# Shaping a nanobody loop against ThiS

An exposed β-strand beside a helix poses a double problem: a binder must satisfy the strand's polar backbone while fitting side chains against the nonpolar surface next to it. The bacterial thiamine biosynthesis protein ThiS offered such a site to a nanobody. All structures and binding outcomes here were computed, and none has been tested experimentally.

Target sequence: MLNISVNNQEFSVAEDCNLVQLILAAGFADQRIALAVNGEFVPKAQYSTTQLSQRDRVDIVKPIGGG

Starting nanobody: QVQLVESGGGLVQAGGSLRLSCAASGNLDGRFSMGWYRQTPGSQRELVATIGDKQFNDAGNTNYVDSVKGRFTISGDNAKNTVYLQMSSLKPEDTAVYYCNLKEFFPAFGIDITYWGQGTQVTVSS

A model of the two together, with the target as the first chain:
Amino acid sequence: MLNISVNNQEFSVAEDCNLVQLILAAGFADQRIALAVNGEFVPKAQYSTTQLSQRDRVDIVKPIGGG
Amino acid sequence: QVQLVESGGGLVQAGGSLRLSCAASGNLDGRFSMGWYRQTPGSQRELVATIGDKQFNDAGNTNYVDSVKGRFTISGDNAKNTVYLQMSSLKPEDTAVYYCNLKEFFPAFGIDITYWGQGTQVTVSS
């Protein structure tokens, strides 16, 4: 299990967890988002292939909602 | 998504009682459990008591650390999404910040989410 943060919330995830699953569990399903890992934006095309590491910081924001 | 608000801490004489409350709000889509941890400065958070799943009904799903068995009781109110810690026969060693904890489980994804409250101070004077 990896211990990471998503929007400063503590997550424990399987080592093979991908960002698509993370987005769903974090409650951002069906939403347009921007996502960064350790301060670097991740394009949507890379969500399923991006591997997480221990203590990664994931930030998810809604670029439309904040206006 | 989930916010935890603790209440009920304070100063109490040894041998006294306090009741802590923790209200959970927000979207809970997974299975979850709730509990209480405590922490003194310079130490790791210590488990105090847990109550499992959405069934906040009684002792069937409760666990306690040995040092509080027979003195503390965890319970829940499903209608209010609230968990309580009844603390009796308090000792100076129980002095700590008490944190409400919620663990939300998504087993199909292999993901667990941990939520913490901001903590409430309990001080037991001798």
């Amino acid at each position: 299990m990896l211990n990471i943060s998503v929007n400063n919330q503590e997550f424990s995830v399987a080592e093979d967890c991908n960002l698509v699953q993370l987005i769903l569990a974090a409650g951002f399903a069906d939403q347009r988002i921007a996502l960064a890992v350790n301060g670097e934006f991740v394009p949507k095309a890379q969500y399923s292939t991006t591997q997480l590491s221990q203590r990664d910081r994931v930030d998810i924001v809604k670029p439309i909602g904040g206006g | 998504q989930v916010q935890l608000v603790e209440s009920g801490g304070g100063l109490v004489q040894a041998g006294g009682s306090l009741r802590l409350s923790c209200a959970a709000s927000g979207n809970l889509d997974g299975r979850f459990s709730m509990g209480w941890y405590r922490q003194t400065p310079g130490s790791q958070r210590e488990l105090v008591a847990t109550i499992g799943d959405k069934q906040f009904n009684d002792a069937g799903n409760t666990n306690y650390v040995d040092s509080v068995k027979g003195r503390f009781t965890i319970s829940g109110d499903n209608a209010k999404n609230t968990v309580y810690l009844q603390m009796s026969s308090l000792k100076p060693e129980d002095t700590a910040v008490y944190y409400c904890n919620l663990k939300e489980f998504f087993p199909a994804f292999g993901i667990d989410i941990t939520y913490w409250g901001q903590g409430t101070q309990v001080t037991v004077s001798s």

Numbering runs sequentially along each chain, without an antibody scheme. In the starting model, the nanobody's CDR3 loop lay along the target's Q9–V13 strand and reached the helix bearing Q21, L22, L24 and A25. Each mutant was compared with the parent sequence, meaning the best design up to that point. Edits lay in CDR3 unless noted.

## I113P

I113P was predicted to weaken binding. The isoleucine had rested against the target's F11 and A25, whereas the mutant could not be placed reliably. Proline probably lost that packing and disturbed the extended backbone.

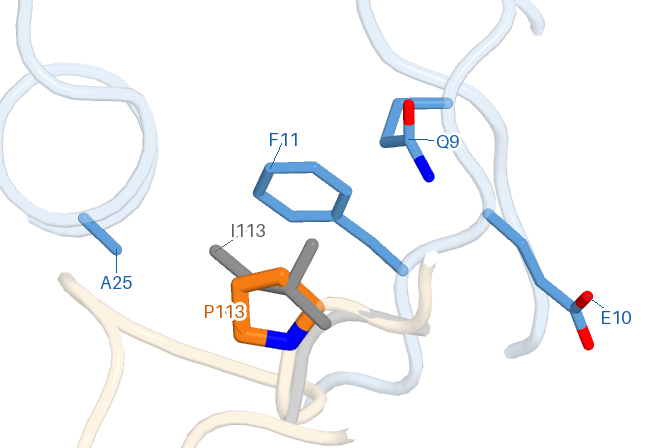
I113P overlaid on the parent's pose near target Q9, E10, F11 and A25, with the old side chain gray, the new one orange and target residues blue. In every panel, a dashed line is a polar contact in that particular model; some don't hold up in repeat predictions, and the text doesn't count them.

## G110K+I111Y+T114Y

G110K+I111Y+T114Y was less likely to bind, by the model. G110 and T114 had hydrogen-bonded to the target backbone at A14 and E10, while I111 filled a hydrophobic patch between strand and helix. No dependable pose remained. Tyrosine may have crowded the patch, though any of the edits could have been responsible.

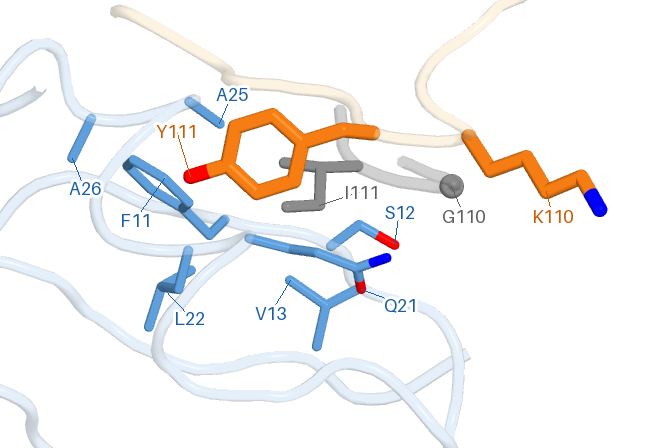
I111Y and G110K overlaid on the parent's pose near target F11, V13, L22 and A25.

## Y115W

Y115W was expected to reduce affinity. Tyrosine had leaned on the target's Q9, and the mutant's position was uncertain. The larger indole may have fitted this end of the strand poorly.

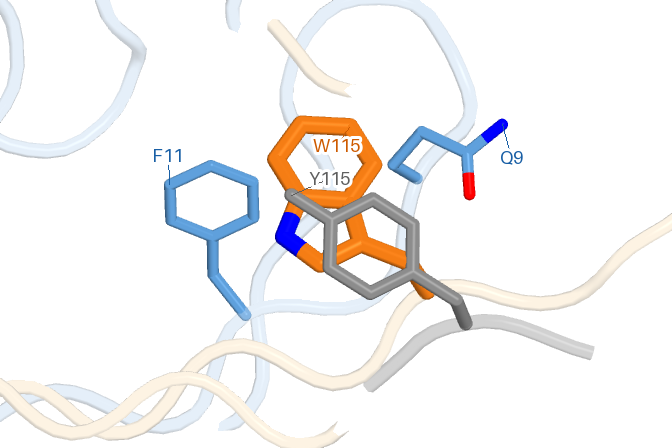
Y115W beside target Q9 and F11.

## D112P

With D112P, predicted affinity was lower. The aspartate's backbone had hydrogen-bonded to that of the target's S12. Proline has no amide hydrogen to donate, which could explain why the model found no convincing arrangement.

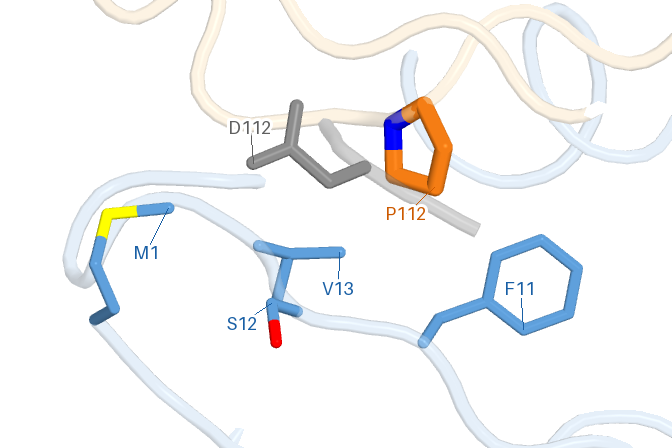
D112P near target M1, F11, S12 and V13.

## T114G

T114G was predicted to bind worse. Threonine had both paired with the target's E10 backbone and packed against that residue. Glycine removed the side chain and probably loosened the strand, and the binding geometry became unclear.

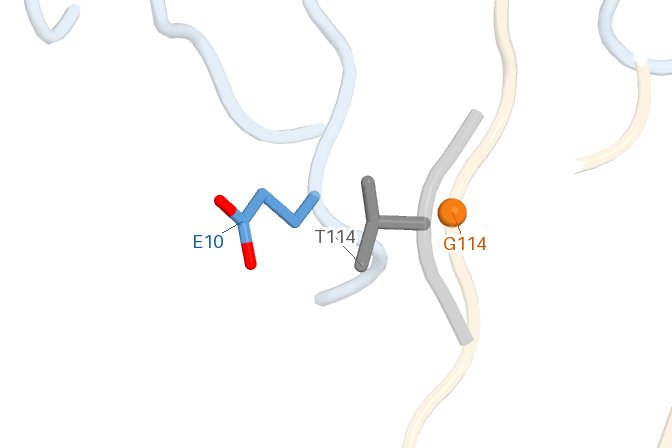
T114G overlaid on the parent's pose beside target E10.

## F106S+F109Y+T114N

F106S+F109Y+T114N left predicted affinity about the same. On the target, F106 had touched A25, F109 had covered Q21 and L24, and T114 had held E10. The more polar mutant had no trustworthy pose, so contacts could not explain the tie. The parent sequence was kept.

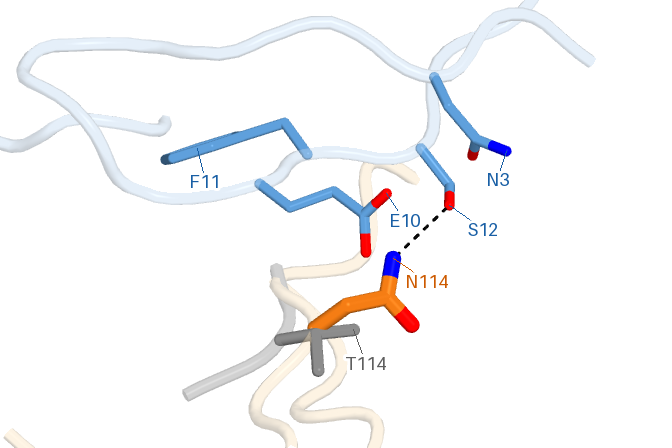
T114N among target N3, E10, F11 and S12.

## D112I

D112I was predicted to strengthen binding. Isoleucine preserved the backbone hydrogen bond with the target's S12 and added packing against M1, which aspartate had lacked. A β-branched side chain favors strand geometry, and its hydrocarbon plausibly suited the methionine better than a carboxylate. This mutant became the parent sequence.

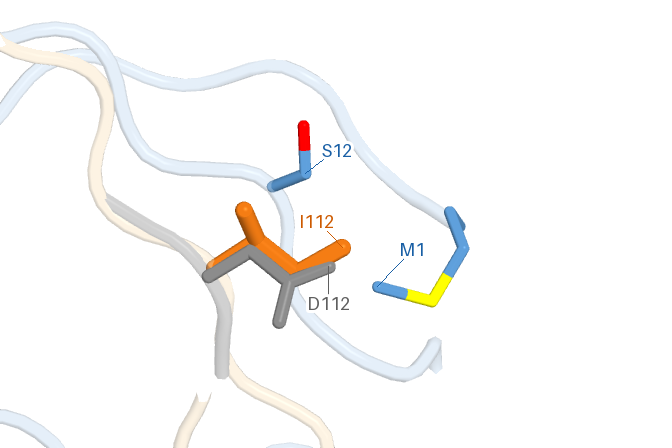
D112I beside target M1 and S12.

## I113P with D112I in place

In this background, I113P was predicted to bind far worse. I113 had now packed against the target's Q9 as well as F11 and A25, and proline again left the complex poorly defined. The neighboring isoleucine evidently did not compensate.

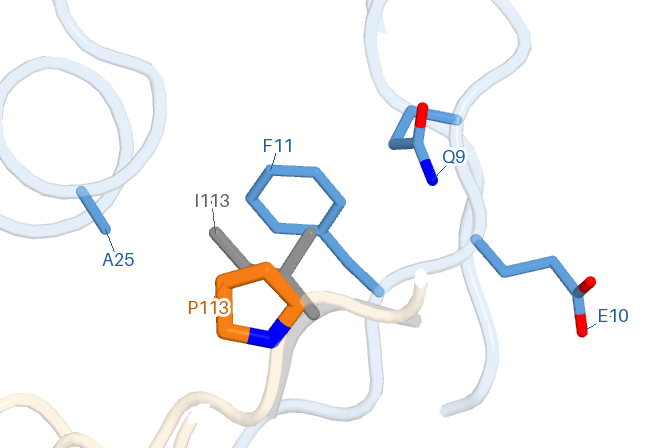
I113P overlaid on the parent's pose near target Q9, E10, F11 and A25.

## G110I+I113Y+Y115V

G110I+I113Y+Y115V was expected to reduce affinity sharply. The edits added bulk at the hydrogen bond to the target's A14, enlarged the side chain facing F11 and removed the ring lying on Q9. The model settled on no clear pose, and the individual effects could not be separated.

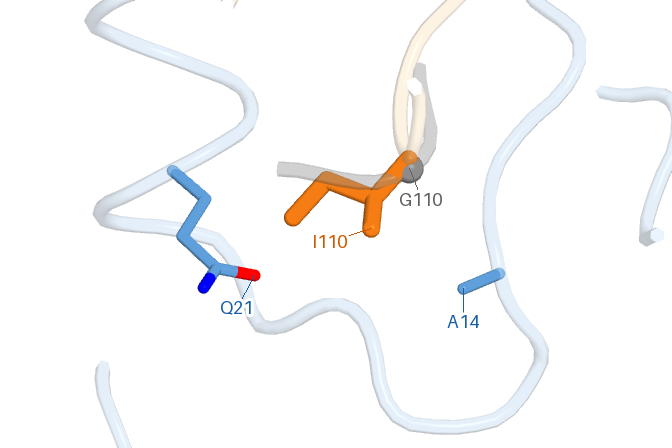
G110I near target A14 and Q21.

## L28I

L28I, in CDR1, made no appreciable difference to predicted binding. Neither leucine nor its isomer touched the target consistently, so a neutral result was reasonable. The edit was not carried forward.

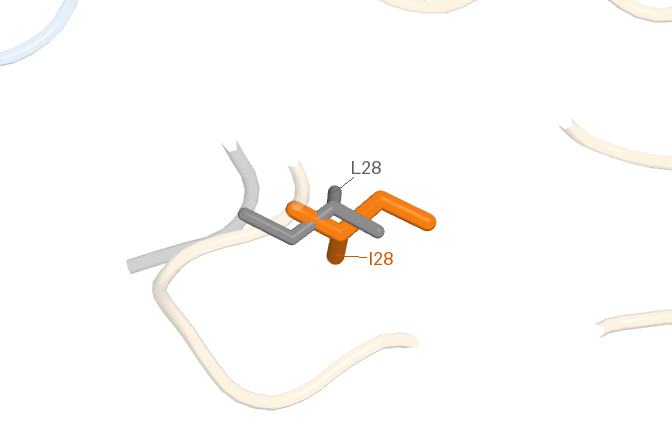
L28I, with no target residue close enough to be drawn.

## F109Y+I111L+T114S

F109Y+I111L+T114S was much less likely to bind, by the model. F109 had lain on the target helix, I111 against F11, V13, C17, L22 and A25, and T114 along Q9 and E10. Although each edit was conservative, no reliable complex emerged. Losing β-branching at both 111 and 114 may have contributed.

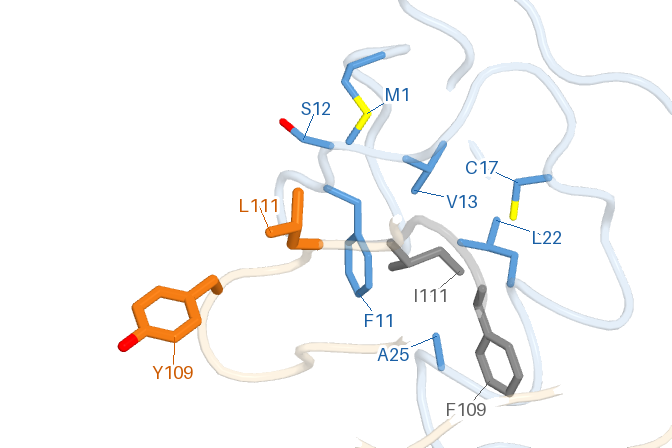
I111L and F109Y near target F11, V13, C17, L22 and A25.

## F106V+G110Y+I112Y

For F106V+G110Y+I112Y, predicted affinity was lower. Y112 kept the backbone bond to the target's S12 and packed on M1 and S12. However, V106 lost steady contact with A25, and Y110 only grazed the target, without the A14 hydrogen bond. I111 also lost the target's C17, and I113 lost A25, suggesting that the loop sat less snugly.

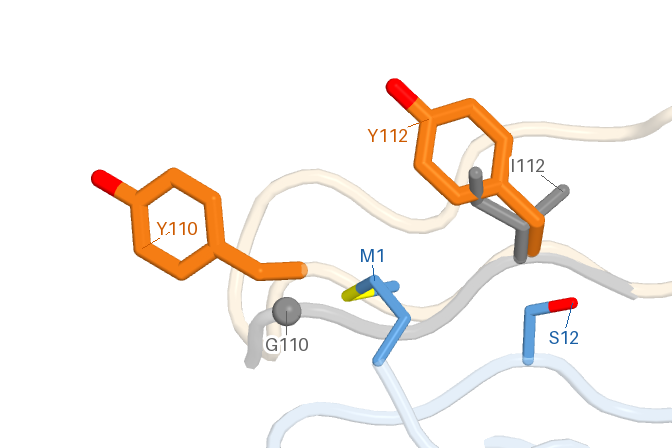
I112Y and G110Y with target M1 and S12.

## I111V

I111V was predicted to weaken binding. Valine still touched the target's F11, V13 and A25 but no longer reached C17 or L22. Nearby, F109 gained contact with A25 while I113 lost it. Because valine retains β-branching, the likely cost was a patch left underfilled by one missing carbon.

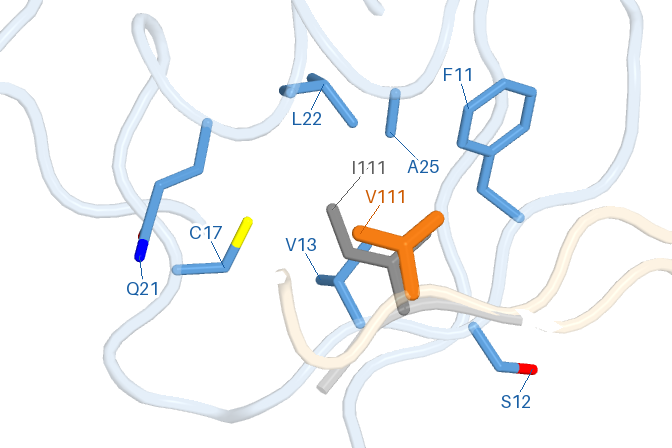
I111V among target F11, V13, C17, Q21, L22 and A25.

## G110L+I111F+Y115H

G110L+I111F+Y115H was predicted to bind much worse. It placed a branched side chain at the bond to the target's A14, a rigid ring in the hydrophobic patch and a smaller ring at the Q9 contact. Its placement was unresolved. Crowding at 111 was plausible, but no mutant tested phenylalanine alone.

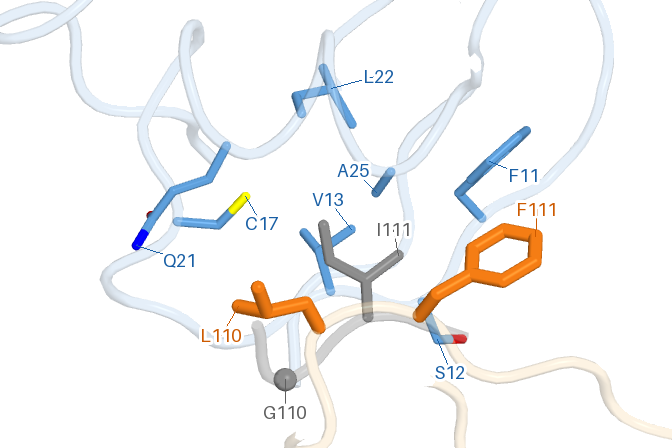
I111F and G110L near target F11, V13, C17, L22 and A25.

## F109L+I112T+T114F

F109L+I112T+T114F was about as likely to bind as the parent sequence, by the model. L109 added the target's A25 to its helix contacts. F114 kept its hold on E10 and spread onto F11 and S12, but lost the hydrogen bond to Q9. T112 kept the S12 bond while giving up M1. Gains and losses may have canceled, and the parent sequence stayed.

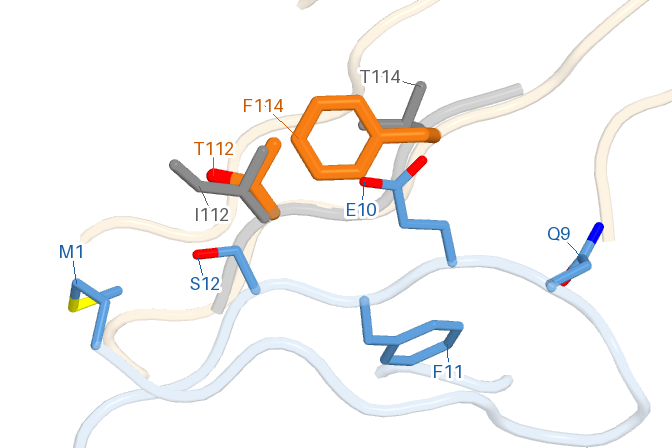
T114F and I112T along target M1 and Q9–S12.

## F106Y+T114G+Y115D

F106Y+T114G+Y115D was expected to reduce affinity greatly, and its pose was indeterminate. F106 had contacted the target's A25, while T114 and Y115 had covered E10 and Q9. Glycine had already been unfavorable alone, and aspartate may have added repulsion from the acidic E10.

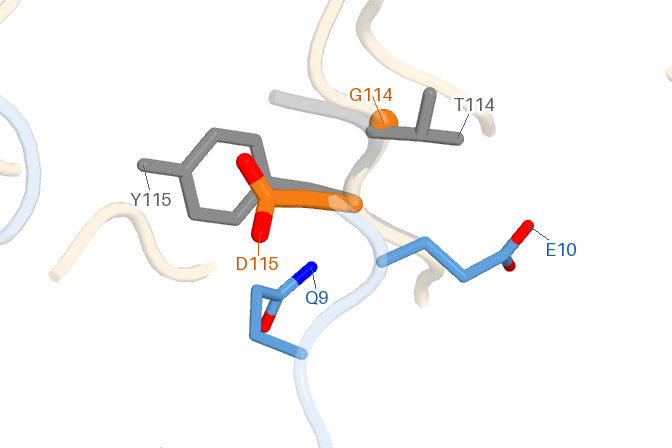
T114G and Y115D overlaid on the parent's pose near target Q9 and E10.

## F109Y+I112V+Y115E

With F109Y+I112V+Y115E, predicted affinity was far lower. The edits added a hydroxyl by the target helix, shortened the side chain on M1 and replaced the ring on Q9 with an acid. The model gave no firm arrangement, leaving lost packing and charge repulsion as possible causes.

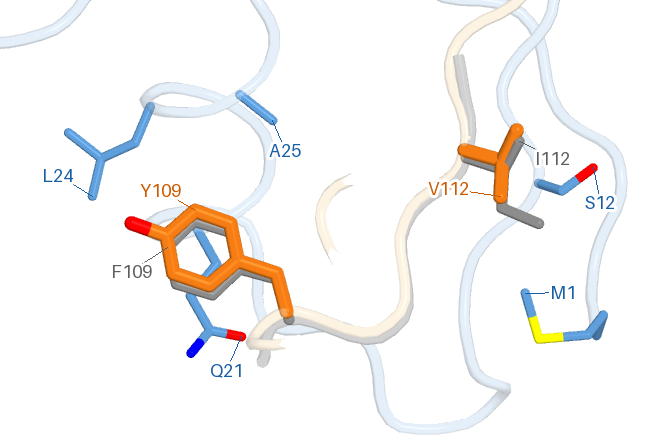
F109Y and I112V near target M1, S12, Q21, L24 and A25.

## G110F+I111M+T114S

G110F+I111M+T114S was far less likely to bind, by the model. The original residues had engaged the target's A14, the hydrophobic patch and Q9–E10, respectively, and the mutant could not be positioned with confidence. Flexible methionine may have filled the patch less well, although the other edits could also have mattered.

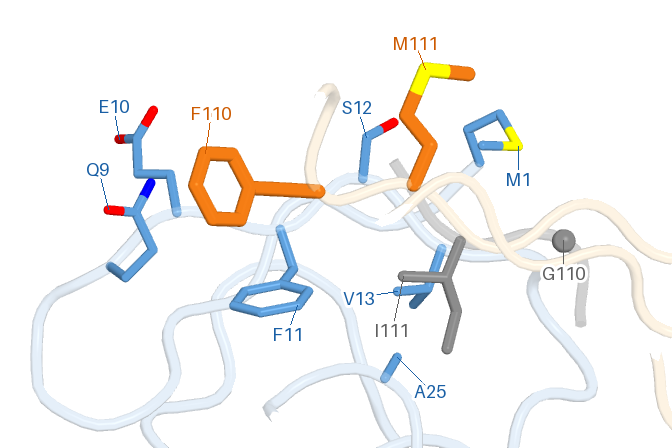
I111M and G110F near target F11, S12, V13 and A25.

## F109L+G110P+T114H

F109L+G110P+T114H was expected to enhance affinity substantially. L109 kept the target's Q21 and L24 and gained A25, which I113 lost. P110 packed against A14 and retained the backbone bond, as proline can still accept one through its carbonyl. H114 preserved threonine's contacts with Q9 and E10, packed on F11 and added a hydrogen bond to S12.

Proline may have stiffened the loop, while histidine supplied both a flat face and polar nitrogens. None of the edits was tested alone, so the gain belonged to the combination, which was carried forward.

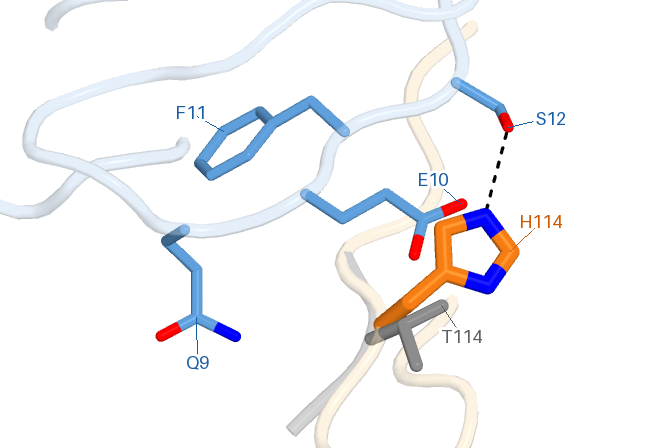
T114H beside target Q9, E10, F11 and S12.

## The resulting design

The best design was F109L+G110P+D112I+T114H. It was predicted to bind far better than the starting nanobody, with moderate confidence in the modeled interface.

Final sequence: QVQLVESGGGLVQAGGSLRLSCAASGNLDGRFSMGWYRQTPGSQRELVATIGDKQFNDAGNTNYVDSVKGRFTISGDNAKNTVYLQMSSLKPEDTAVYYCNLKEFFPALPIIIHYWGQGTQVTVSS

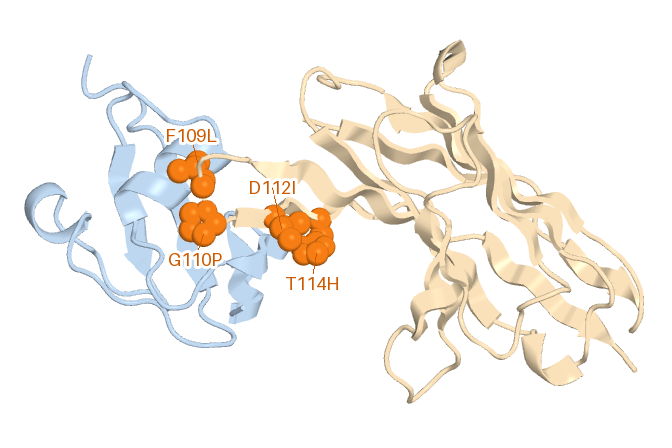
The final complex, with the target pale blue, the binder pale orange and side chains that differ from the start as orange spheres.

## What ThiS asks of a binder

The predictions favored an extended CDR3 whose positions 110, 112 and 114 paired with the target backbone at A14, S12 and E10. Between them, I111 filled the patch around the target's F11, V13 and L22, and I113 covered Q9 and F11. Isoleucine was also preferred to aspartate at binder position 112, against the target's M1.

At the edges, the best model kept F106 on the target's A25, Y115 on Q9 and framework W116 hydrogen-bonded to E10. Leucine at 109, compact proline at 110 and a hydrogen-bonding ring at 114 were favored as a set.

The predictions argued against proline at 112 or 113, shortening I111, glycine at 114 and tryptophan at 115. Large side chains at 110, other replacements for I111 and acids at 115 also fared poorly, but were seen only in combinations.